Scientist: The target is Npt, a 4'-phosphopantetheinyl transferase from Actinomycetes.

Target sequence: MIEELLPESVVAVEAHRDDPLWEAPLHPEEAVLVARAVAKRRREFAAVRGCARRAMEKLGIPARPVVSGERGAPQWPAGIVGSMTHCDGYCAAALVRATDLASLGIDAEPHGPLPEGVGASVFLPSEMSRLERLAGQRPAVHWDRILFSAKESVYKAWFPLTRQWLDFSEADITLNPAADGAPHGTLHAELLVPGPRVGDRRLQVFDGRWTVRDHLVATTVVVPHA

Starting minibinder sequence: MKTKEELREENRKRFEEAVKDIDPFKVRKLVLEIIKEHGYDFDPDIEELSEEELFAKFVKIVREVFGEDFNPWHAYRAVLKAGE

Folding the sequences together gives this model.
């Protein structure tokens, strides 16, 4: 699922329900982060890191612990850019060499409506208008969930580049359905605050992709080098 | 005795300071403690609820405790998505 939304240079590893990765072990450095968590939380935390370590191996680098850094952001090996996500019954990690991409964000969520009132708290009026149009065209797709997931992926790509907070209101995201009528497409995010510097450029836009498959939403954002 | 809105503002300030911490599990703990201080017993790991049901329940609680205009997203990440 998630691999299809990413450039060929990105290694993605995912686990659906019943995957052996849900039994992945934790390194001692990782285990301290969830020492007081319930078994379900520890299993989810461990499974996504198992995906990450398998992705490291596929990149041809030694598997290493994934610990938390500033604002809880995952710490990747030197020269690696990555992102992780989990939801009920799904987890994934996507890794790429820093020479191939400047940043990367991924997110997966259950395909269903957002709770009442969440959209009003986090979406811009322009985004709400576009969601209404999309819902009129394809009412079986929960566009609010896709947009929420897209905001998550934007933040995950943004934070490693800026080490700053980004609020949902500080990105204006457009979802573009594919012409084939299937529930996938692109996303375009306009940053409403000064964007990150990548090489000699300041980037004010992020681009990505989205899909709905098997009761899941997945979104990706990739940031190329200038 | 503090008003409801004074408590909500205090909770928002505690949250804003906590999210500056590099330890996401401390932010998670604080949010759950504040919720419990206000009489809510929220279990983010309860198996009887789907992720969608947990999120919906969580949003209702945090809007009551932190204010109706509180953006629930950062609290959501701290409590339900910690470690991503």
């Amino acid at each position: 699922m998630i691999e299809e939304l990413l450039p060929e240079s990105v290694v993605a590893v995912e686990a659906h329900r019943d995957d052996p990765l849900w039994e992945a072990p934790l390194h001692p450095e990782e285990a301290v982060l969830v020492a007081r968590a319930v078994a379900k939380r520890r299993r989810e935390f461990a499974a996504v890191r198992g995906c990450a370590r398998r992705a490291m191996e596929k990149l041809g680098i030694p598997a290493r612990p994934v610990v938390s850094g500033e604002r809880g952001a995952p710490q990747w090996p030197a020269g690696i850019v990555g992102s992780m996500t989990h939801c009920d019954g799904y987890c994934a990690a996507a890794l790429v060499r820093a020479t191939d991409l400047a940043s990367l964000g991924i997110d997966a969520e259950p395909h269903g409506p957002l709770p009442e009132g969440v959209g009003a708290s986090v979406f811009l009026p322009s985004e709400m208008s576009r969601l209404e149009r999309l819902a009129g065209q394809r009412p079986a797709v929960h566009w609010d969930r896709i947009l929420f997931s897209a905001k998550e992926s934007v933040y995950k790509a943004w934070f490693p580049l800026t080490r700053q907070w980004l609020d949902f209101s500080e990105a204006d995201i457009t979802l573009n359905p594919a012409a084939d009528g299937a529930p996938h497409g692109t996303l375009h995010a306009e940053l409403l605050v000064p964007g990150p510097r990548v090489g000699d450029r300041r980037l004010q836009v992020f681009d990505g992709r989205w899909t709905v498959r098997d009761h899941l939403v997945a979104t990706t954002v990739v940031v190329p080098h200038a | 005795m503090k008003t409801k809105e004074e408590l909500r503002e205090e909770n928002r300030k505690r949250f804003e300071e906590a999210v500056k911490d590099i330890d996401p599990f401390k932010v998670r703990k604080l949010v759950l403690e504040i919720i419990k201080e206000h009489g809510y017993d929220f279990d983010p790991d309860i198996e009887e609820l789907s992720e969608e049901e947990l999120f919906a329940k969580f949003v209702k609680i945090v809007r009551e405790v932190f204010g109706e205009d509180f953006n629930p997203w950062h609290a959501y990440r701290a409590v339900l998505k910690a470690g991503e």

Colleague: Every structure here is a computed model, and every binding outcome is a prediction rather than a measurement.

Scientist: What happens if binder glutamate 52 goes to lysine?

Colleague: Predicted binding is about the same. In helix 3, Glu52 only grazes target Arg145, while lysine rests against target Pro115. That exchange brings no clear advantage, so the starting design remains our reference.

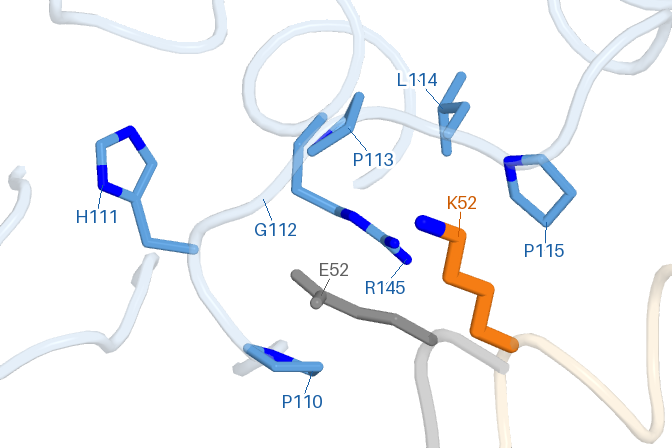
Glutamate 52 to lysine is shown with the old side chain gray, the new one orange, and target residues, including Pro115 and Arg145, blue. Dashes in these pictures mark polar contacts in a single prediction; only those that persist from model to model count as bonds in the text.

Scientist: And arginine 28 to tyrosine, in helix 2?

Colleague: It is expected to make little difference. Arg28 sits near another positive charge, target Arg41, whereas tyrosine has no lasting partner. Removing that possible repulsion is apparently not enough, and the edit is set aside.

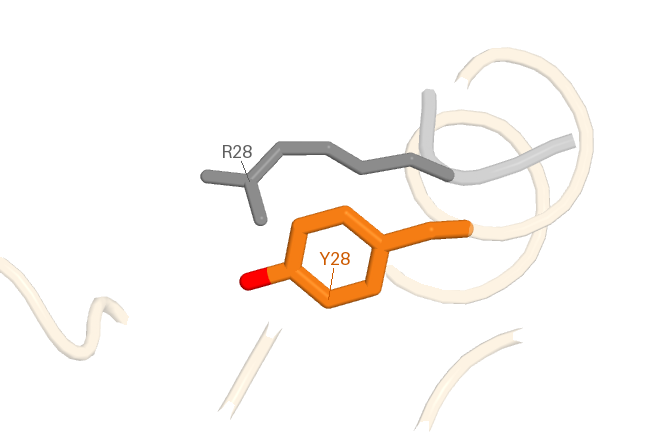
Arginine 28 to tyrosine is shown, with no target residue near enough to draw.

Scientist: What about lysine 20 to tryptophan together with tyrosine 76 to valine?

Colleague: That mutant is a poorer predicted binder, and neither edit is kept. Lys20, in helix 1, has no persistent target contact, and Tyr76, in helix 4, just brushes target Phe148 and Glu152. The mutant cannot be placed reliably on the target, so its contacts are unknown, and neither edit can be singled out.

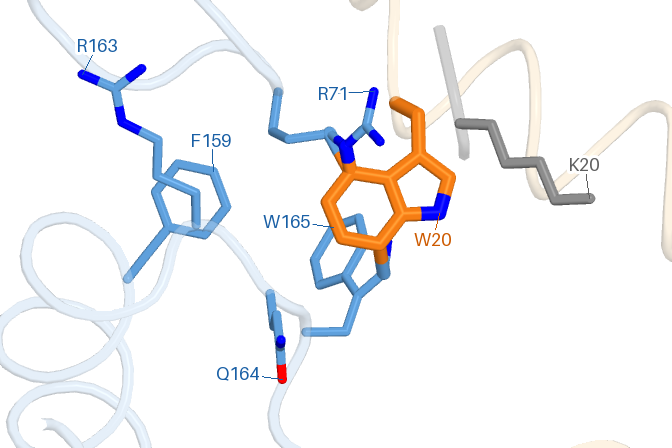
Lysine 20 to tryptophan is shown with target Arg71, Phe159 and Trp165.

Scientist: How does aspartate 45 to tryptophan fare?

Colleague: It is predicted to impair binding, so aspartate stays. This loop residue lies against target Val38 and forms a salt bridge with target Arg41. Tryptophan removes the charge and adds a bulky ring. Either could matter, but the mutant's position is too uncertain to tell.

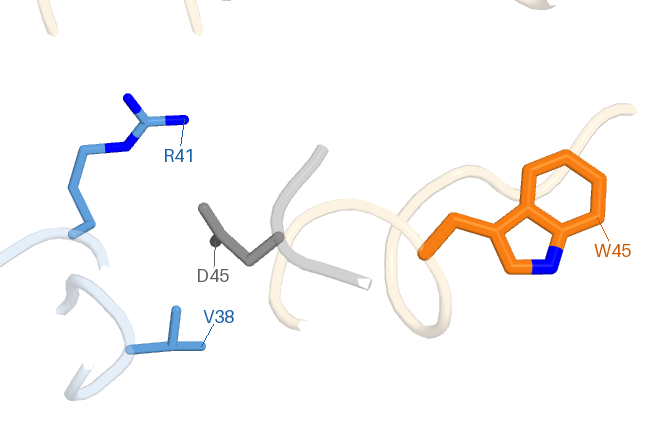
Aspartate 45 to tryptophan is shown with target Val38 and Arg41.

Scientist: And phenylalanine 25 to lysine?

Colleague: Predicted affinity falls, and the reference stands. From helix 2, Phe25 nestles against target Leu33, Val34 and Phe45. A charged side chain probably suits that hydrophobic patch poorly, though there is no dependable model of where the lysine goes.

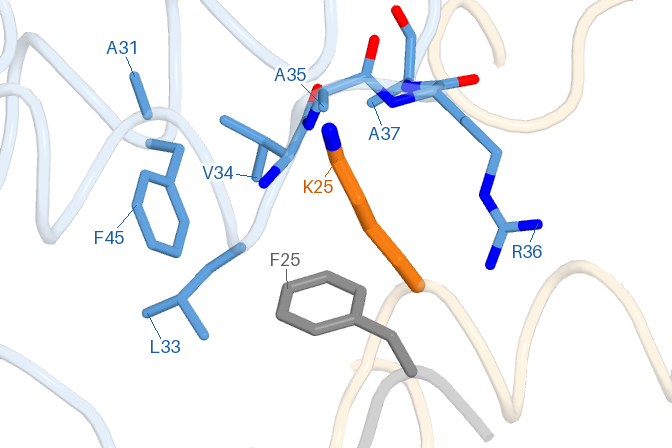
Phenylalanine 25 to lysine is shown with target Leu33, Val34 and Phe45.

Scientist: What does isoleucine 46 to lysine do?

Colleague: Predicted affinity rises sharply, and this mutant becomes the reference. Ile46, in the loop before helix 3, has no regular partner, but lysine hydrogen-bonds to the backbone of target Arg36. Its long, amine-tipped chain can donate a bond that isoleucine's side chain cannot. The backbones of binder Val19, Leu49 and Glu51 also gain hydrogen bonds to target Trp165, Lys40 and Asp88, respectively, so the benefit may reflect a broader change in how the binder sits.

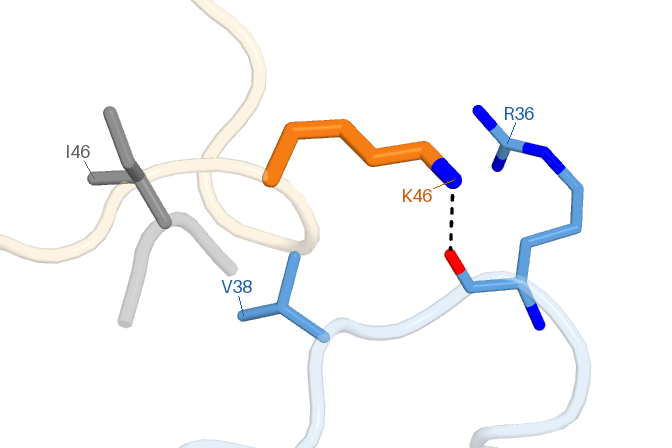
Isoleucine 46 to lysine is shown with target Arg36 and Val38.

Scientist: Suppose we add isoleucine 22 to valine and proline 24 to isoleucine?

Colleague: Together they are predicted to improve binding, and both carry forward. Loop residue Ile22 touches target Glu70 and bonds backbone to backbone with target Arg71. Valine still bonds to Arg71 through its backbone, but lies against target Phe159, Gln164 and Trp165. In helix 2, Ile24 keeps proline's contacts with target Arg71 and Gly72 and adds Trp165.

Better nonpolar packing around that tryptophan plausibly outweighs losses elsewhere, including hydrogen bonds from binder Trp73 to target Glu152 and from binder His74 to target Asp167. The credit belongs to the pair.

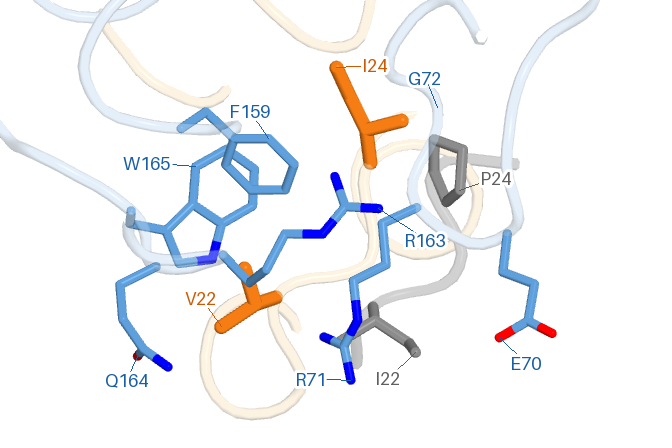
Isoleucine 22 to valine and proline 24 to isoleucine are shown with target Arg71, Phe159 and Trp165.

Scientist: What about histidine 74 to phenylalanine, in helix 4?

Colleague: Predicted affinity holds level, so histidine stays. Either ring leans on target Trp165. Binder Trp73 regains its bond to target Glu152, but the binder loses backbone hydrogen bonds to target Arg71 and Lys40. These changes may offset each other.

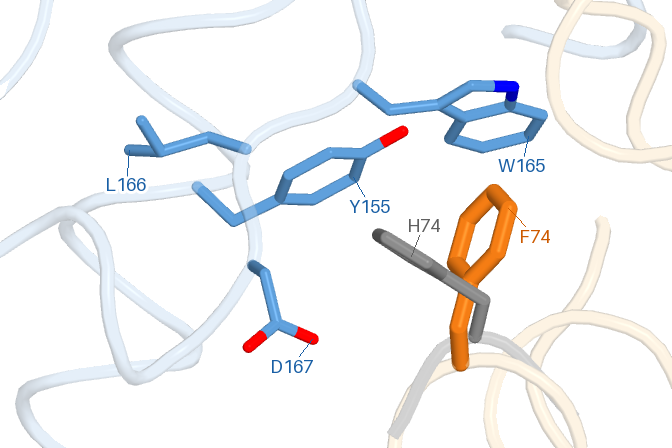
Histidine 74 to phenylalanine is shown with target Tyr155, Trp165 and Asp167.

Scientist: And proline 72 to isoleucine, in the same helix?

Colleague: That is predicted to stabilize the complex, and it joins the reference. Proline contacts target Val122, while isoleucine meets target Val118. Binder Val59 also gains contact with target Pro115, although binder Asp21 loses its backbone bond to target Arg71. The larger, branched side chain may fit this hydrophobic surface more snugly.

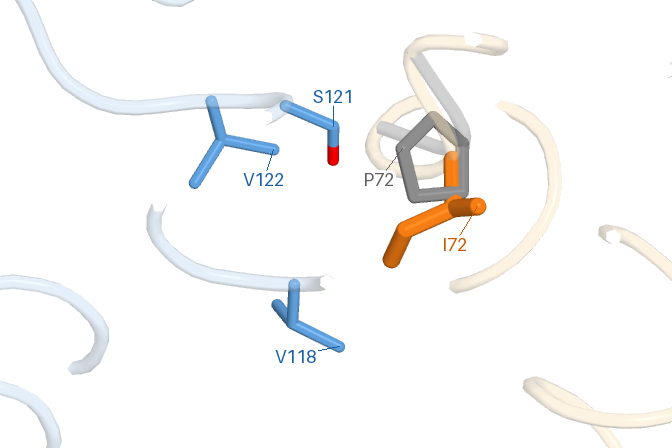
Proline 72 to isoleucine is shown with target Val118, Ser121 and Val122.

Scientist: How does aspartate 45 to leucine compare?

Colleague: It is expected neither to help nor to hurt, and is not kept. In the current reference, Asp45 touches target Ala37 and shares a backbone hydrogen bond with target Val38, without its earlier salt bridge. Leucine preserves both contacts and adds target Arg36. A bond between backbones needs no particular side chain, which may explain the tolerance.

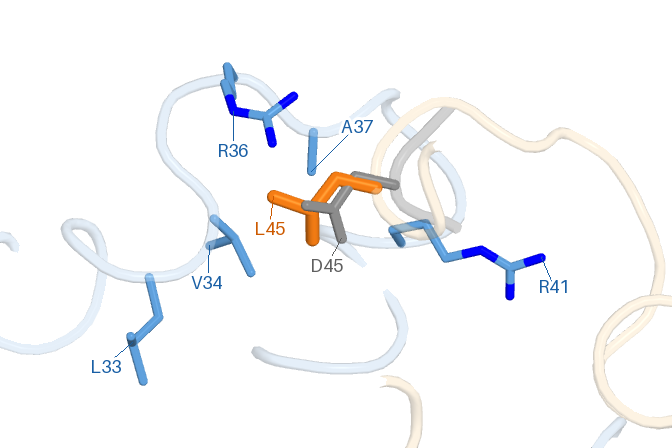
Aspartate 45 to leucine is shown with target Arg36, Ala37 and Arg41.

Scientist: What about serine 50 to histidine?

Colleague: Predicted binding hardly moves, so serine stays. This loop residue only skims target Asp88, whereas histidine presses against it and forms a hydrogen bond. A new polar contact may do little more than replace bonds to water.

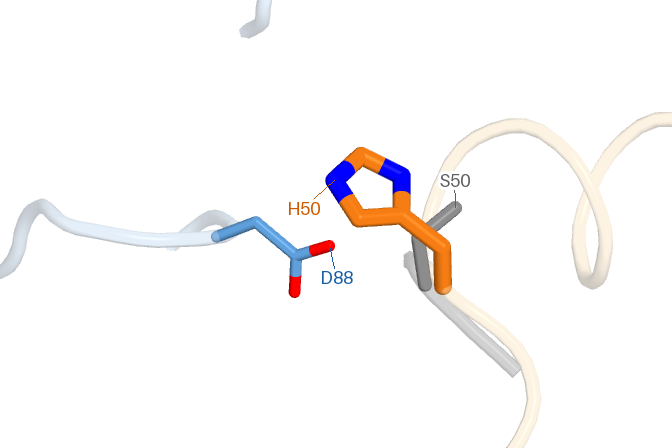
Serine 50 to histidine is shown with target Asp88.

Scientist: And valine 22 to glycine with phenylalanine 55 to leucine?

Colleague: The combination is expected to hurt and is dropped. Glycine makes a backbone hydrogen bond to target Trp165, but gives up valine's packing against that residue and target Gln164. In helix 3, Phe55 spans target Pro115, Val118 and Phe148, while leucine reaches only Pro115. Binder Val19 also loses its bond to Trp165. Thinner packing at both patches is a likely cause, though the edits' effects cannot be separated.

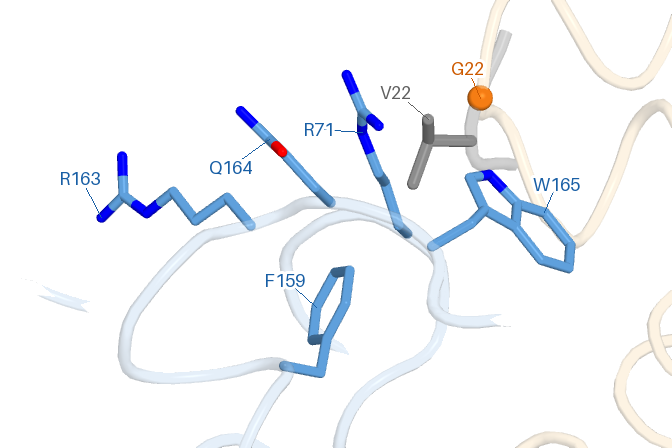
Valine 22 to glycine is shown with target Phe159, Gln164 and Trp165.

Scientist: What comes of aspartate 45 to glutamate plus glutamate 84 to phenylalanine?

Colleague: The mutant is a comparable predicted binder, leaving the reference unchanged. Glu45 keeps aspartate's contacts. At the binder's C terminus, Glu84 hydrogen-bonds to target His86 and forms a salt bridge with target Lys156, while phenylalanine lies against target Val48 and His86. That packing may compensate for the lost polar bonds.

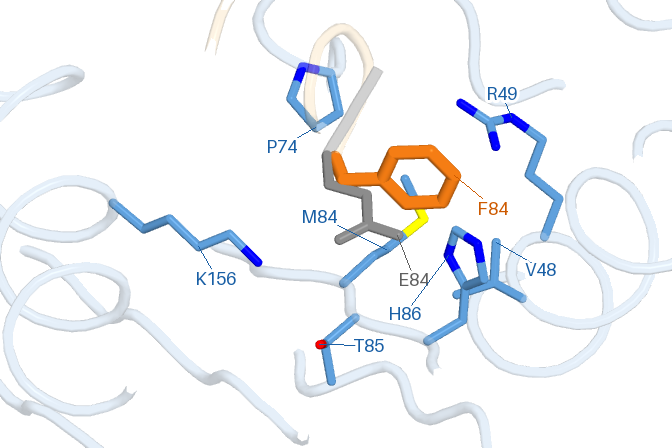
Glutamate 84 to phenylalanine is shown with target Val48, His86 and Lys156.

Scientist: How about valine 22 to alanine with aspartate 45 to leucine?

Colleague: No real change in binding is predicted, and neither is adopted. Alanine loses target Gln164 but still touches target Trp165, perhaps the more important partner. Leu45 again adds target Arg36 and retains the backbone bond to target Val38.

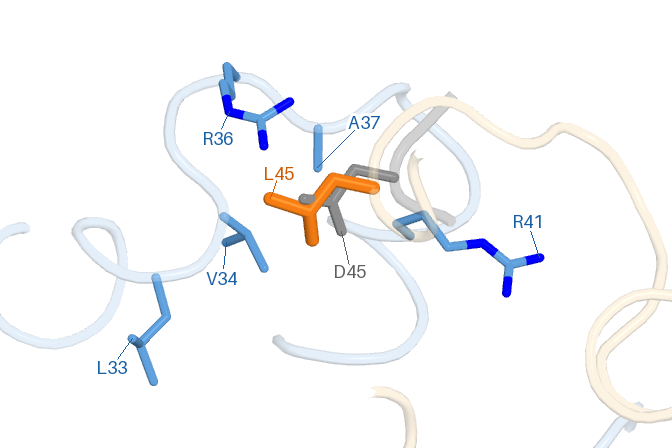
Aspartate 45 to leucine is shown with target Leu33, Arg36 and Ala37.

Scientist: And valine 22 to leucine with aspartate 45 to asparagine?

Colleague: Predicted affinity is much the same, so the reference holds. Leu22 trades target Gln164 for target Arg71 while staying against target Trp165. Asn45 keeps aspartate's contacts and adds a hydrogen bond to the backbone of target Leu33, without evident benefit.

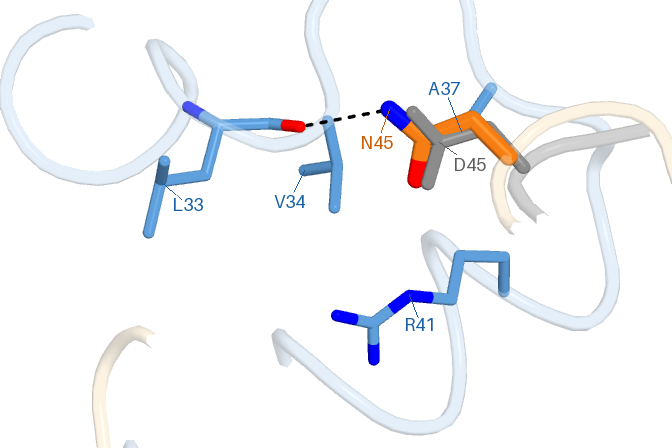
Aspartate 45 to asparagine is shown with target Leu33, Val34 and Ala37.

Scientist: Which design comes out best overall?

Colleague: The one combining isoleucine 46 to lysine, isoleucine 22 to valine, proline 24 to isoleucine and proline 72 to isoleucine. It is a far better predicted binder than the start, with a confidently modeled interface.

Its sequence: MKTKEELREENRKRFEEAVKDVDIFKVRKLVLEIIKEHGYDFDPDKEELSEEELFAKFVKIVREVFGEDFNIWHAYRAVLKAGE

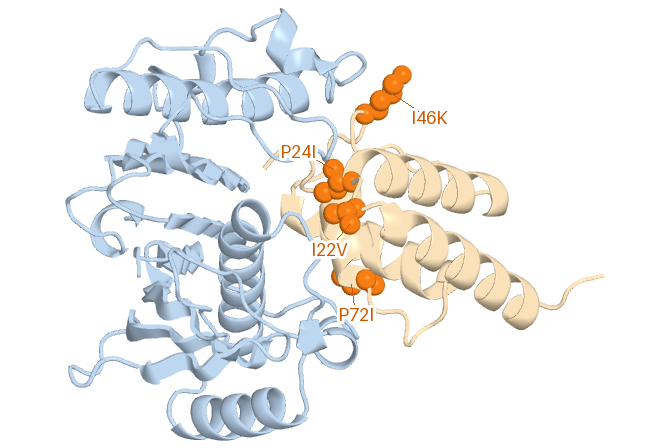
The whole final complex is shown with the target pale blue, the binder pale orange, and side chains that differ from the start as orange spheres.

Scientist: So what does this target want from a binder?

Colleague: The predictions favor nonpolar side chains over its hydrophobic patches. Binder Val22 and Ile24 cover target Trp165, alongside a ring at position 74, either histidine or phenylalanine. Binder Phe55, Val59 and Ile72 gather around target Val118, and binder Phe25 meets target Leu33.

They also favor lysine at binder position 46, although its bond to target Arg36 does not persist in the final model, so the reason is uncertain. Polar contacts join binder Trp73 and Arg77 to target Glu152, binder Asn71 to target Asp167, and binder Glu51 to target Arg41, but no edit tests those positions.

There appears to be latitude at binder positions 50 and 84, for alanine or leucine at 22, and for leucine, glutamate or asparagine at 45. The predictions argue against lysine at 25, tryptophan at 45 at least in the starting design, and the pairings of Gly22 with Leu55 and Trp20 with Val76. Overall, they favor preserving hydrophobic coverage, while an extra hydrogen bond does not reliably raise predicted affinity.